Side-chain swaps in a nanobody designed against a Gammaproteobacteria transporter

A leucine at the end of a helix, surrounded by nonpolar side chains of the binder, marks the site studied here on a transporter from Gammaproteobacteria bacterium. All structures and effects on binding are computed predictions, not laboratory measurements.

Target sequence: MLIGIDSRLGPDLLHVLASMGHGDTLAIVDGNYPAERDAKRLVRMNGHTVSSVLEAVLTVFPIETDQVTGWVPETERDIHLDLMKQVRALGGEIVRPKDSEFYQSVKQAFAIVATTDSLLFNNIVITKGARGV

Starting nanobody: QVQLQESGGGLVQAGGSLRLSCAASGTISNINIMGWYRQAPGKEREFVAAITRSGFANYADSVKGRFTISRDNAKNTVYLQMNSLKPEDTAVYYCAVFSSNEVKRRWEEYWGQGTQVTVSS

The predicted pose of the binder on its target:
């Protein structure tokens, strides 16, 4: 484990996050998403929810808060609110595109983080922002 | 369980500066995000700035270059340095902190009571 680094950020996920450039996208998907079929680069995060992975990623990863898309239910429930609340806390919103557009954005992502989250339609695509000094 | 204490608001002339502070106390171990949000009369509450544990900060476009957010993780305190203030910045400024609750497996948010900032022309 690394000092000051969230313990959920293992070597494979850290490698992906560090390799991404400004504007590259990362998809974090639920347990039913066909991640093995669609990923250009795959990181498996078994035992985690999408919200838990996003939380860990946001400790080190700058995002474009106006370029967050997701496939989340229209009805806000406590579980779905956790994902939305993280993005809203940073001044962003999760935009819900048409299903076909969202699936294409996941396929085009630099990497897919596959979780075992049992909540259906709990998927997000984030965009790496620029880090200033 | 978590209490937020805001300070530093007040009346200031346009072009002036204020520094807001917000200290979190109570049973909270790690705060993921700390932020400032504001509400002008007759408007919805809007995002001003937020900062993560590692120091990544985001700002609303209307305050970029004028406001600076910072945090002291040892004191669980977030600050907002507001420079070049404009009458349009007049609002109640709310501090909020966001953390995961590992026992409940829930994302939790806690809000301050707000501090008034009034910028006269």

Numbering runs sequentially along each chain, without an antibody scheme. The leucine is target Leu90, which with its neighbor Ala89 meets binder Ile33, Tyr37, Phe47, Ala50 and Phe98. The binder's CDR2 lies near target Thr59 and the following loop, while CDR3 faces target Glu55, Asp82 and Lys85. Each variant is made from, and compared with, the working design, meaning the best so far.

The first variant combines T52V and S54T in CDR2, and the modelled interface improves. Binder Val52 grazes target Leu58 and Leu90, as threonine does, and also reaches Thr59. Binder Thr54 keeps serine's hydrogen bond to the Thr59 backbone and now rests against that residue, while binder Ser100 gains a backbone hydrogen bond to target Glu55. Added nonpolar surface may help, but neither swap can be credited alone. Both are carried forward.

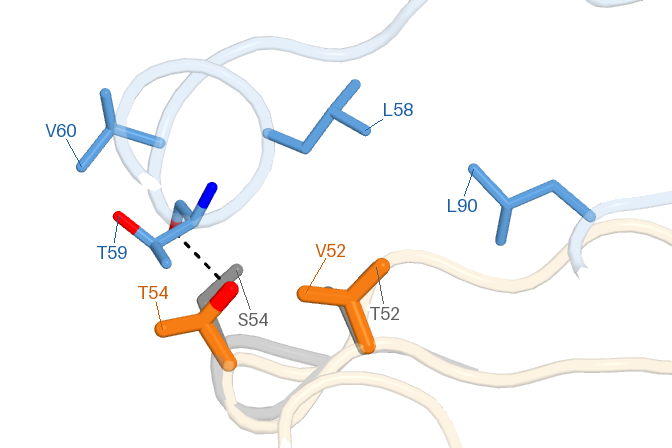
Binder swaps T52V and S54T beside target Leu58, Thr59, Val60 and Leu90, with old side chains gray, new ones orange and target residues blue. Each close-up shows one of several predicted models, with close polar atoms joined by dashes; the discussion ignores those that don't recur across predictions.

With V52H, predicted binding is weaker. Histidine turns valine's light contacts with target Leu58, Thr59 and Leu90 into firm ones and hydrogen-bonds to the Leu58 backbone. However, binder Phe56 loses target Ile63, and binder Asn58 loses target Thr65. The bulkier, polar ring may gain its contacts at the expense of the rest of CDR2. Val52 stays.

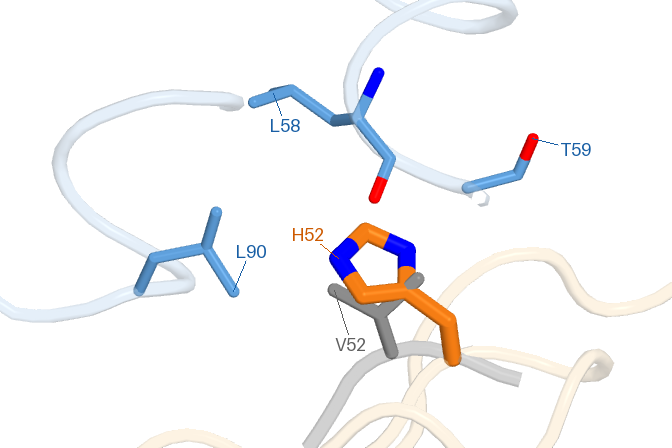
Binder swap V52H with target Leu58, Thr59 and Leu90.

The CDR3 swap F98D leaves predicted binding about the same. Aspartate lies against target Ala89, as phenylalanine does, which suggests that the ring is dispensable. The hydrogen bond from binder Tyr37 moves from the backbone of target Ala89 to that of Arg88, and binder Ser100 loses its backbone bond to target Glu55. The working design keeps Phe98.

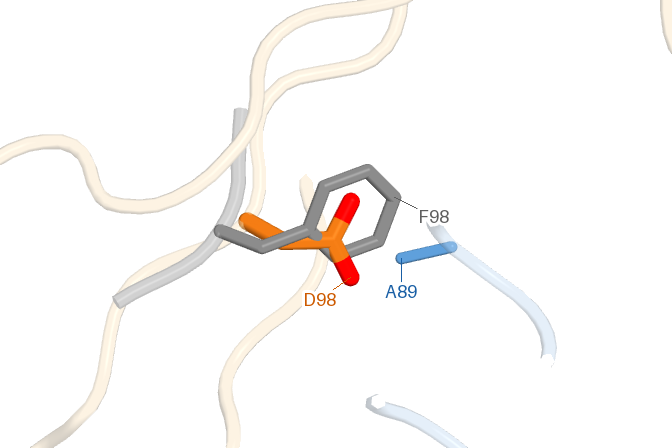
Binder swap F98D beside target Ala89.

R106K, also in CDR3, is computed to be roughly neutral. In these models arginine and lysine both only brush target Asp82, so exchanging one positive side chain for another plausibly matters little. Binder Glu102 also comes near the like-charged target Glu55. Arg106 is retained.

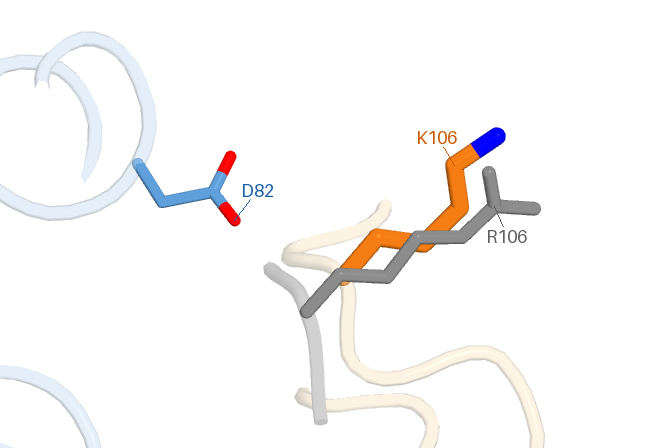
Binder swap R106K near target Asp82.

With I33G in CDR1, the modelled interface deteriorates sharply. Isoleucine sits against target Ala89 and Leu90, whereas glycine has no side chain and makes no lasting contact. The binder's CDR2 also loses its contacts with target Ile63 and Thr65. An uncovered hydrophobic patch is the likely cost, perhaps compounded by a more flexible loop. Ile33 stays.

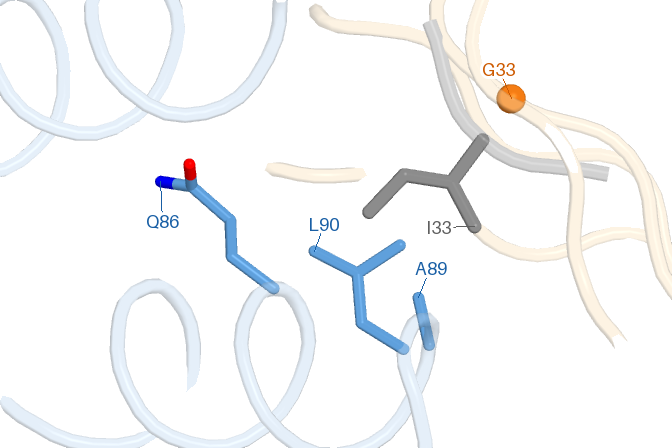
Binder swap I33G with target Gln86, Ala89 and Leu90.

V52I makes no appreciable difference to predicted binding. Isoleucine fits more closely than valine against target Leu58 and Leu90 but gives up the light contact with Thr59. The position apparently has room for another aliphatic carbon without rewarding it, and Val52 remains.

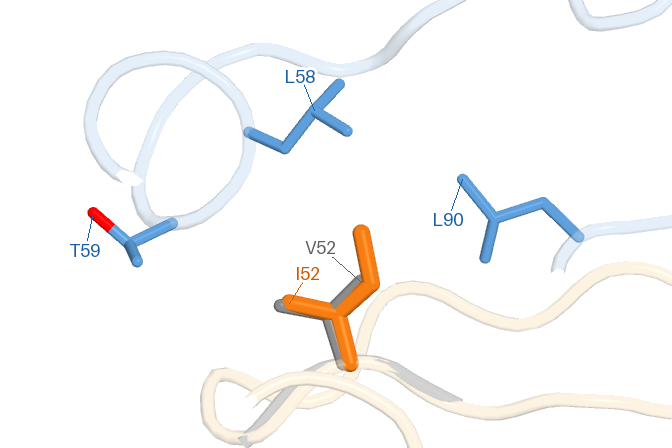
Binder swap V52I beside target Leu58, Thr59 and Leu90.

W107V, in CDR3, is computed to be about neutral. Tryptophan spans target Glu55, Asp82, Lys85 and Gln86, with a backbone hydrogen bond to Asp82. Valine loses Glu55 but keeps the rest and adds a backbone bond to Lys85. Elsewhere, gains such as binder Val52 settling against target Leu90 may offset losses such as the bond from binder Asn58 to target Thr65. Trp107 is kept.

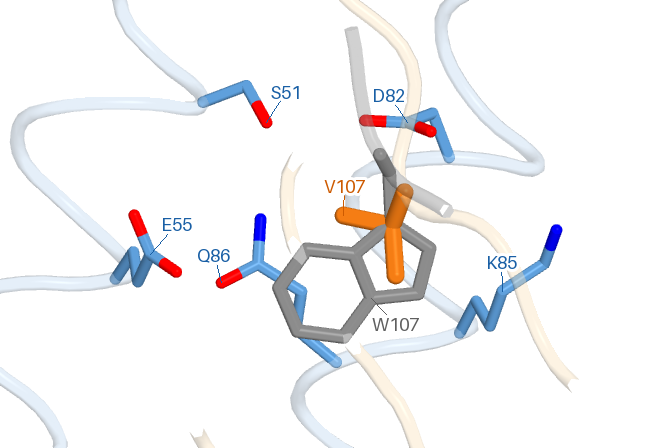
Binder swap W107V with target Glu55, Asp82, Lys85 and Gln86.

After S100T in CDR3, predicted binding is essentially unchanged. Threonine reproduces serine's side-chain and backbone hydrogen bonds to target Glu55, so the shared hydroxyl seems more relevant than the added methyl. Binder Glu102 again approaches that acidic residue. The swap is not adopted.

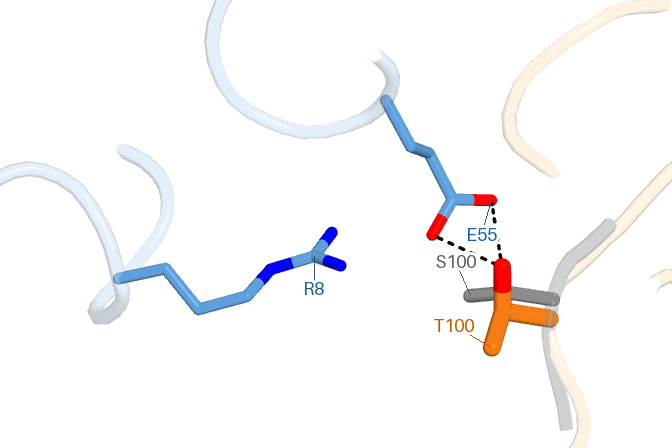
Binder swap S100T near target Arg8 and Glu55.

With F56I in CDR2, predicted binding is stronger. Phenylalanine leans on target Pro62 and Ile63, while isoleucine meets Val60 instead. Binder Asn58 loses its contacts with target Thr65 and its hydrogen bond to the Leu90 backbone. A branched aliphatic group may fit better beside Val60, although the contacts alone do not explain the gain. Ile56 joins the working design.

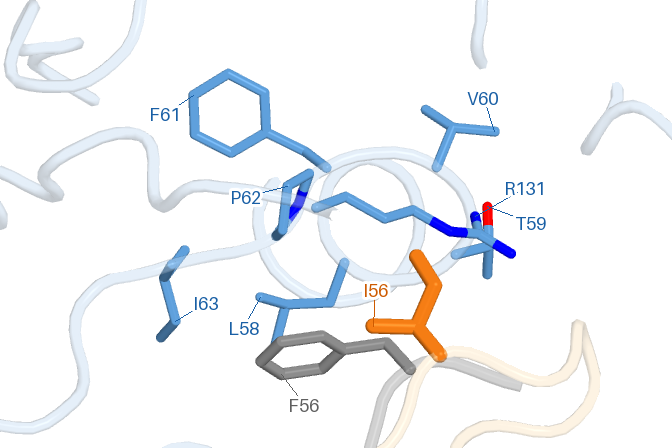
Binder swap F56I with target Val60, Phe61, Pro62, Ile63 and nearby residues.

S99A, in CDR3, leaves the modelled interface much as it is. Neither serine nor alanine makes sustained contact with the target, so the hydroxyl presumably contributes little there. Ser99 stays.

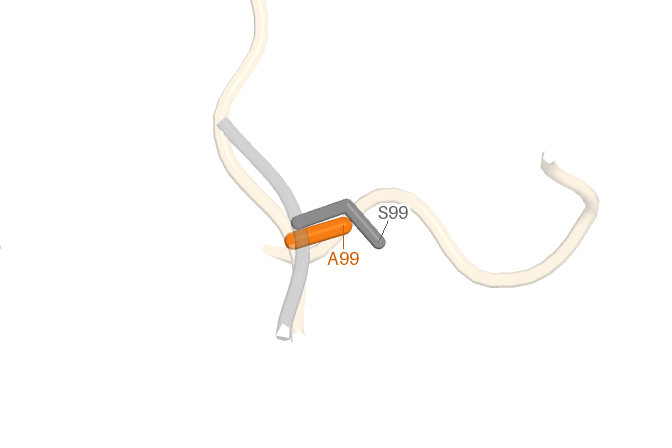
Binder swap S99A, with no target residue close enough to be drawn.

T54D in CDR2 and R106S in CDR3 are together computed to be unfavorable. Binder Asp54 loses both threonine's packing and its hydrogen bond at target Thr59, although binder Arg53 now touches that residue. Binder Arg106 forms a salt bridge with target Asp78 in the current working design, whereas serine merely skims Asp82. Either loss could be responsible, as could a more negative binder facing an acidic surface. Neither swap is kept.

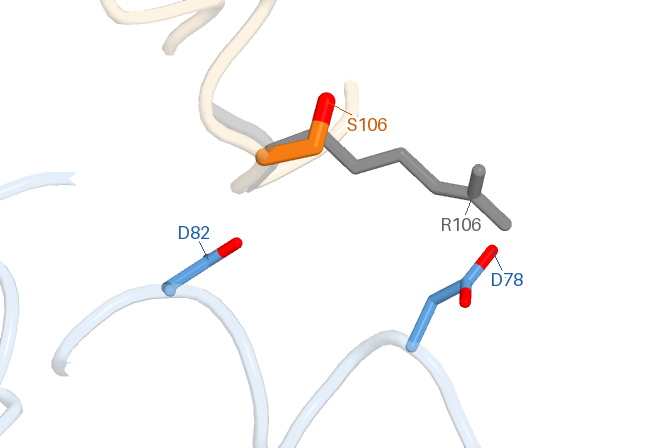
Binder swap R106S beside target Asp78 and Asp82.

With F98T, the modelled interface deteriorates. Threonine preserves the contact with target Ala89, and binder Tyr37 shifts its bond to the backbone of target Arg88, just as with aspartate. Loss of the ring is therefore an insufficient explanation. Here binder Ser100 loses its side-chain bond to target Glu55, which may matter, though the two swaps are made in different working designs. Phe98 remains.

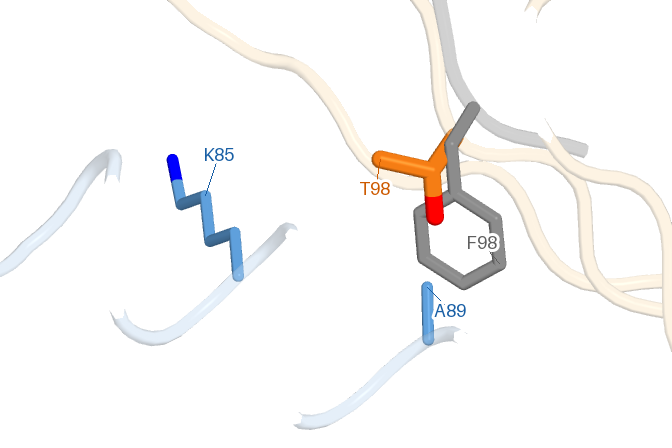
Binder swap F98T with target Lys85 and Ala89.

W107Y is computed to be favorable. Tyrosine retains tryptophan's contacts with target Glu55, Asp82, Lys85 and Gln86 and adds a backbone hydrogen bond to Lys85. Binder Arg106 now bonds to the backbone of target Asp78 and touches Ile79. At target Glu55, binder Ser100 gains a backbone bond while binder Asn32 loses a hydrogen bond. The smaller ring may let CDR3 settle more closely along the helix without sacrificing reach. Tyr107 is carried forward.

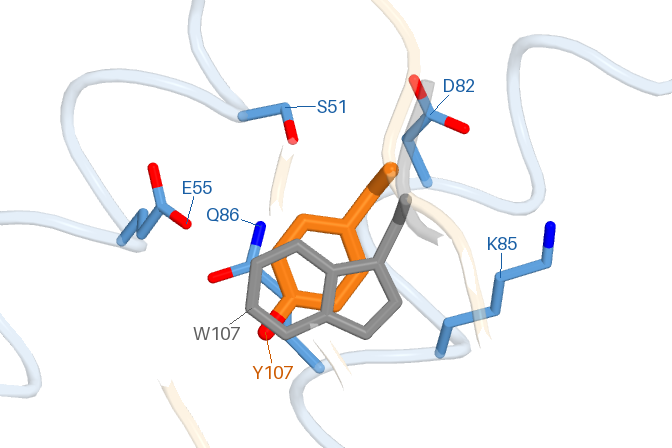
Binder swap W107Y among target Glu55, Asp82, Lys85 and Gln86.

Y107T makes predicted binding weaker. Threonine keeps the backbone bonds and adds a side-chain hydrogen bond to target Asp82, but no longer reaches Glu55 or Gln86. Binder Ser100 and Arg106 lose the hydrogen bonds gained with tyrosine, and a salt bridge from binder Glu109 to target Lys85 does not compensate. The similarly sized valine holds Gln86 and matches tryptophan, so polarity may matter as well as size. Tyr107 stays.

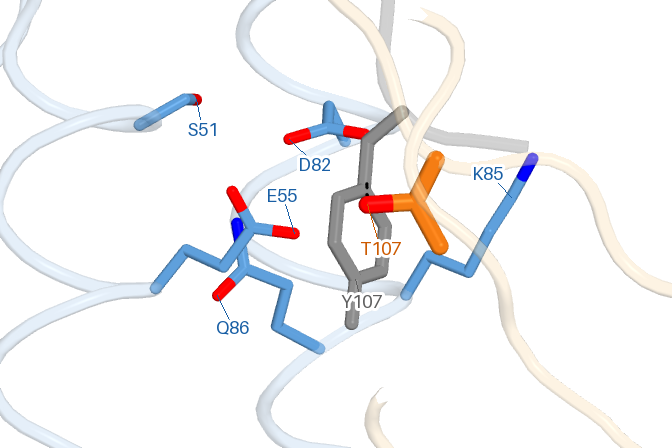
Binder swap Y107T with target Glu55, Asp82, Lys85 and Gln86.

With Y107S, predicted binding is far weaker. Serine likewise keeps the backbone bonds and hydrogen-bonds to target Asp82 while giving up Glu55 and Gln86. Binder Arg106 loses its packing and hydrogen bond at target Asp78, and binder Ser100 its backbone bond to Glu55, although binder Glu102 gains contacts with target Ser52. The steeper decline is consistent with serine having even less nonpolar surface than threonine. The swap is discarded.

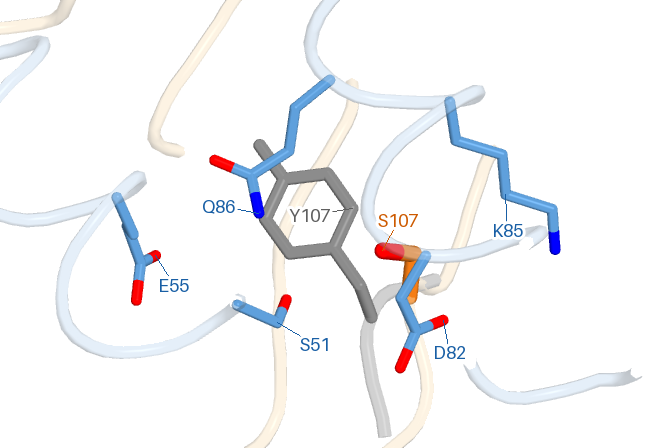
Binder swap Y107S beside target Glu55, Asp82, Lys85 and Gln86.

The best design overall carries T52V, S54T, F56I and W107Y. Its interface is modelled with confidence, and its predicted binding is far stronger than that of the starting nanobody.

Final sequence: QVQLQESGGGLVQAGGSLRLSCAASGTISNINIMGWYRQAPGKEREFVAAIVRTGIANYADSVKGRFTISRDNAKNTVYLQMNSLKPEDTAVYYCAVFSSNEVKRRYEEYWGQGTQVTVSS

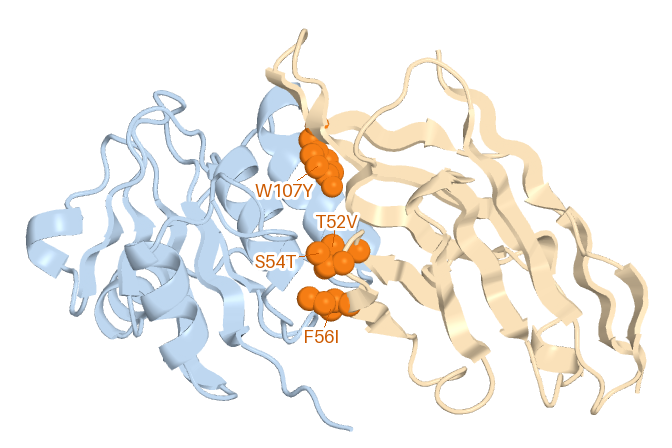
The final complex, with the target pale blue, the binder pale orange and the side chains that differ from the start as orange spheres.

Against this target, the predictions favor a binder that covers Ala89 and Leu90 with hydrophobic side chains, notably its own Ile33. In CDR2 they favor valine or isoleucine at 52, Thr54 bonded to the backbone of target Thr59, and Ile56 against target Val60. In CDR3 they favor Tyr107 spanning target Glu55, Asp82, Lys85 and Gln86, supported by a small hydroxyl side chain at binder position 100 and probably a positive one at 106, near target Asp78 and Asp82.

The choices computed to be unfavorable in the binder are glycine at 33, histidine at 52, threonine at 98, small polar residues at 107, and Asp54 combined with Ser106. At positions 52 and 107, an extra hydrogen bond does not appear to repay the contacts lost around it.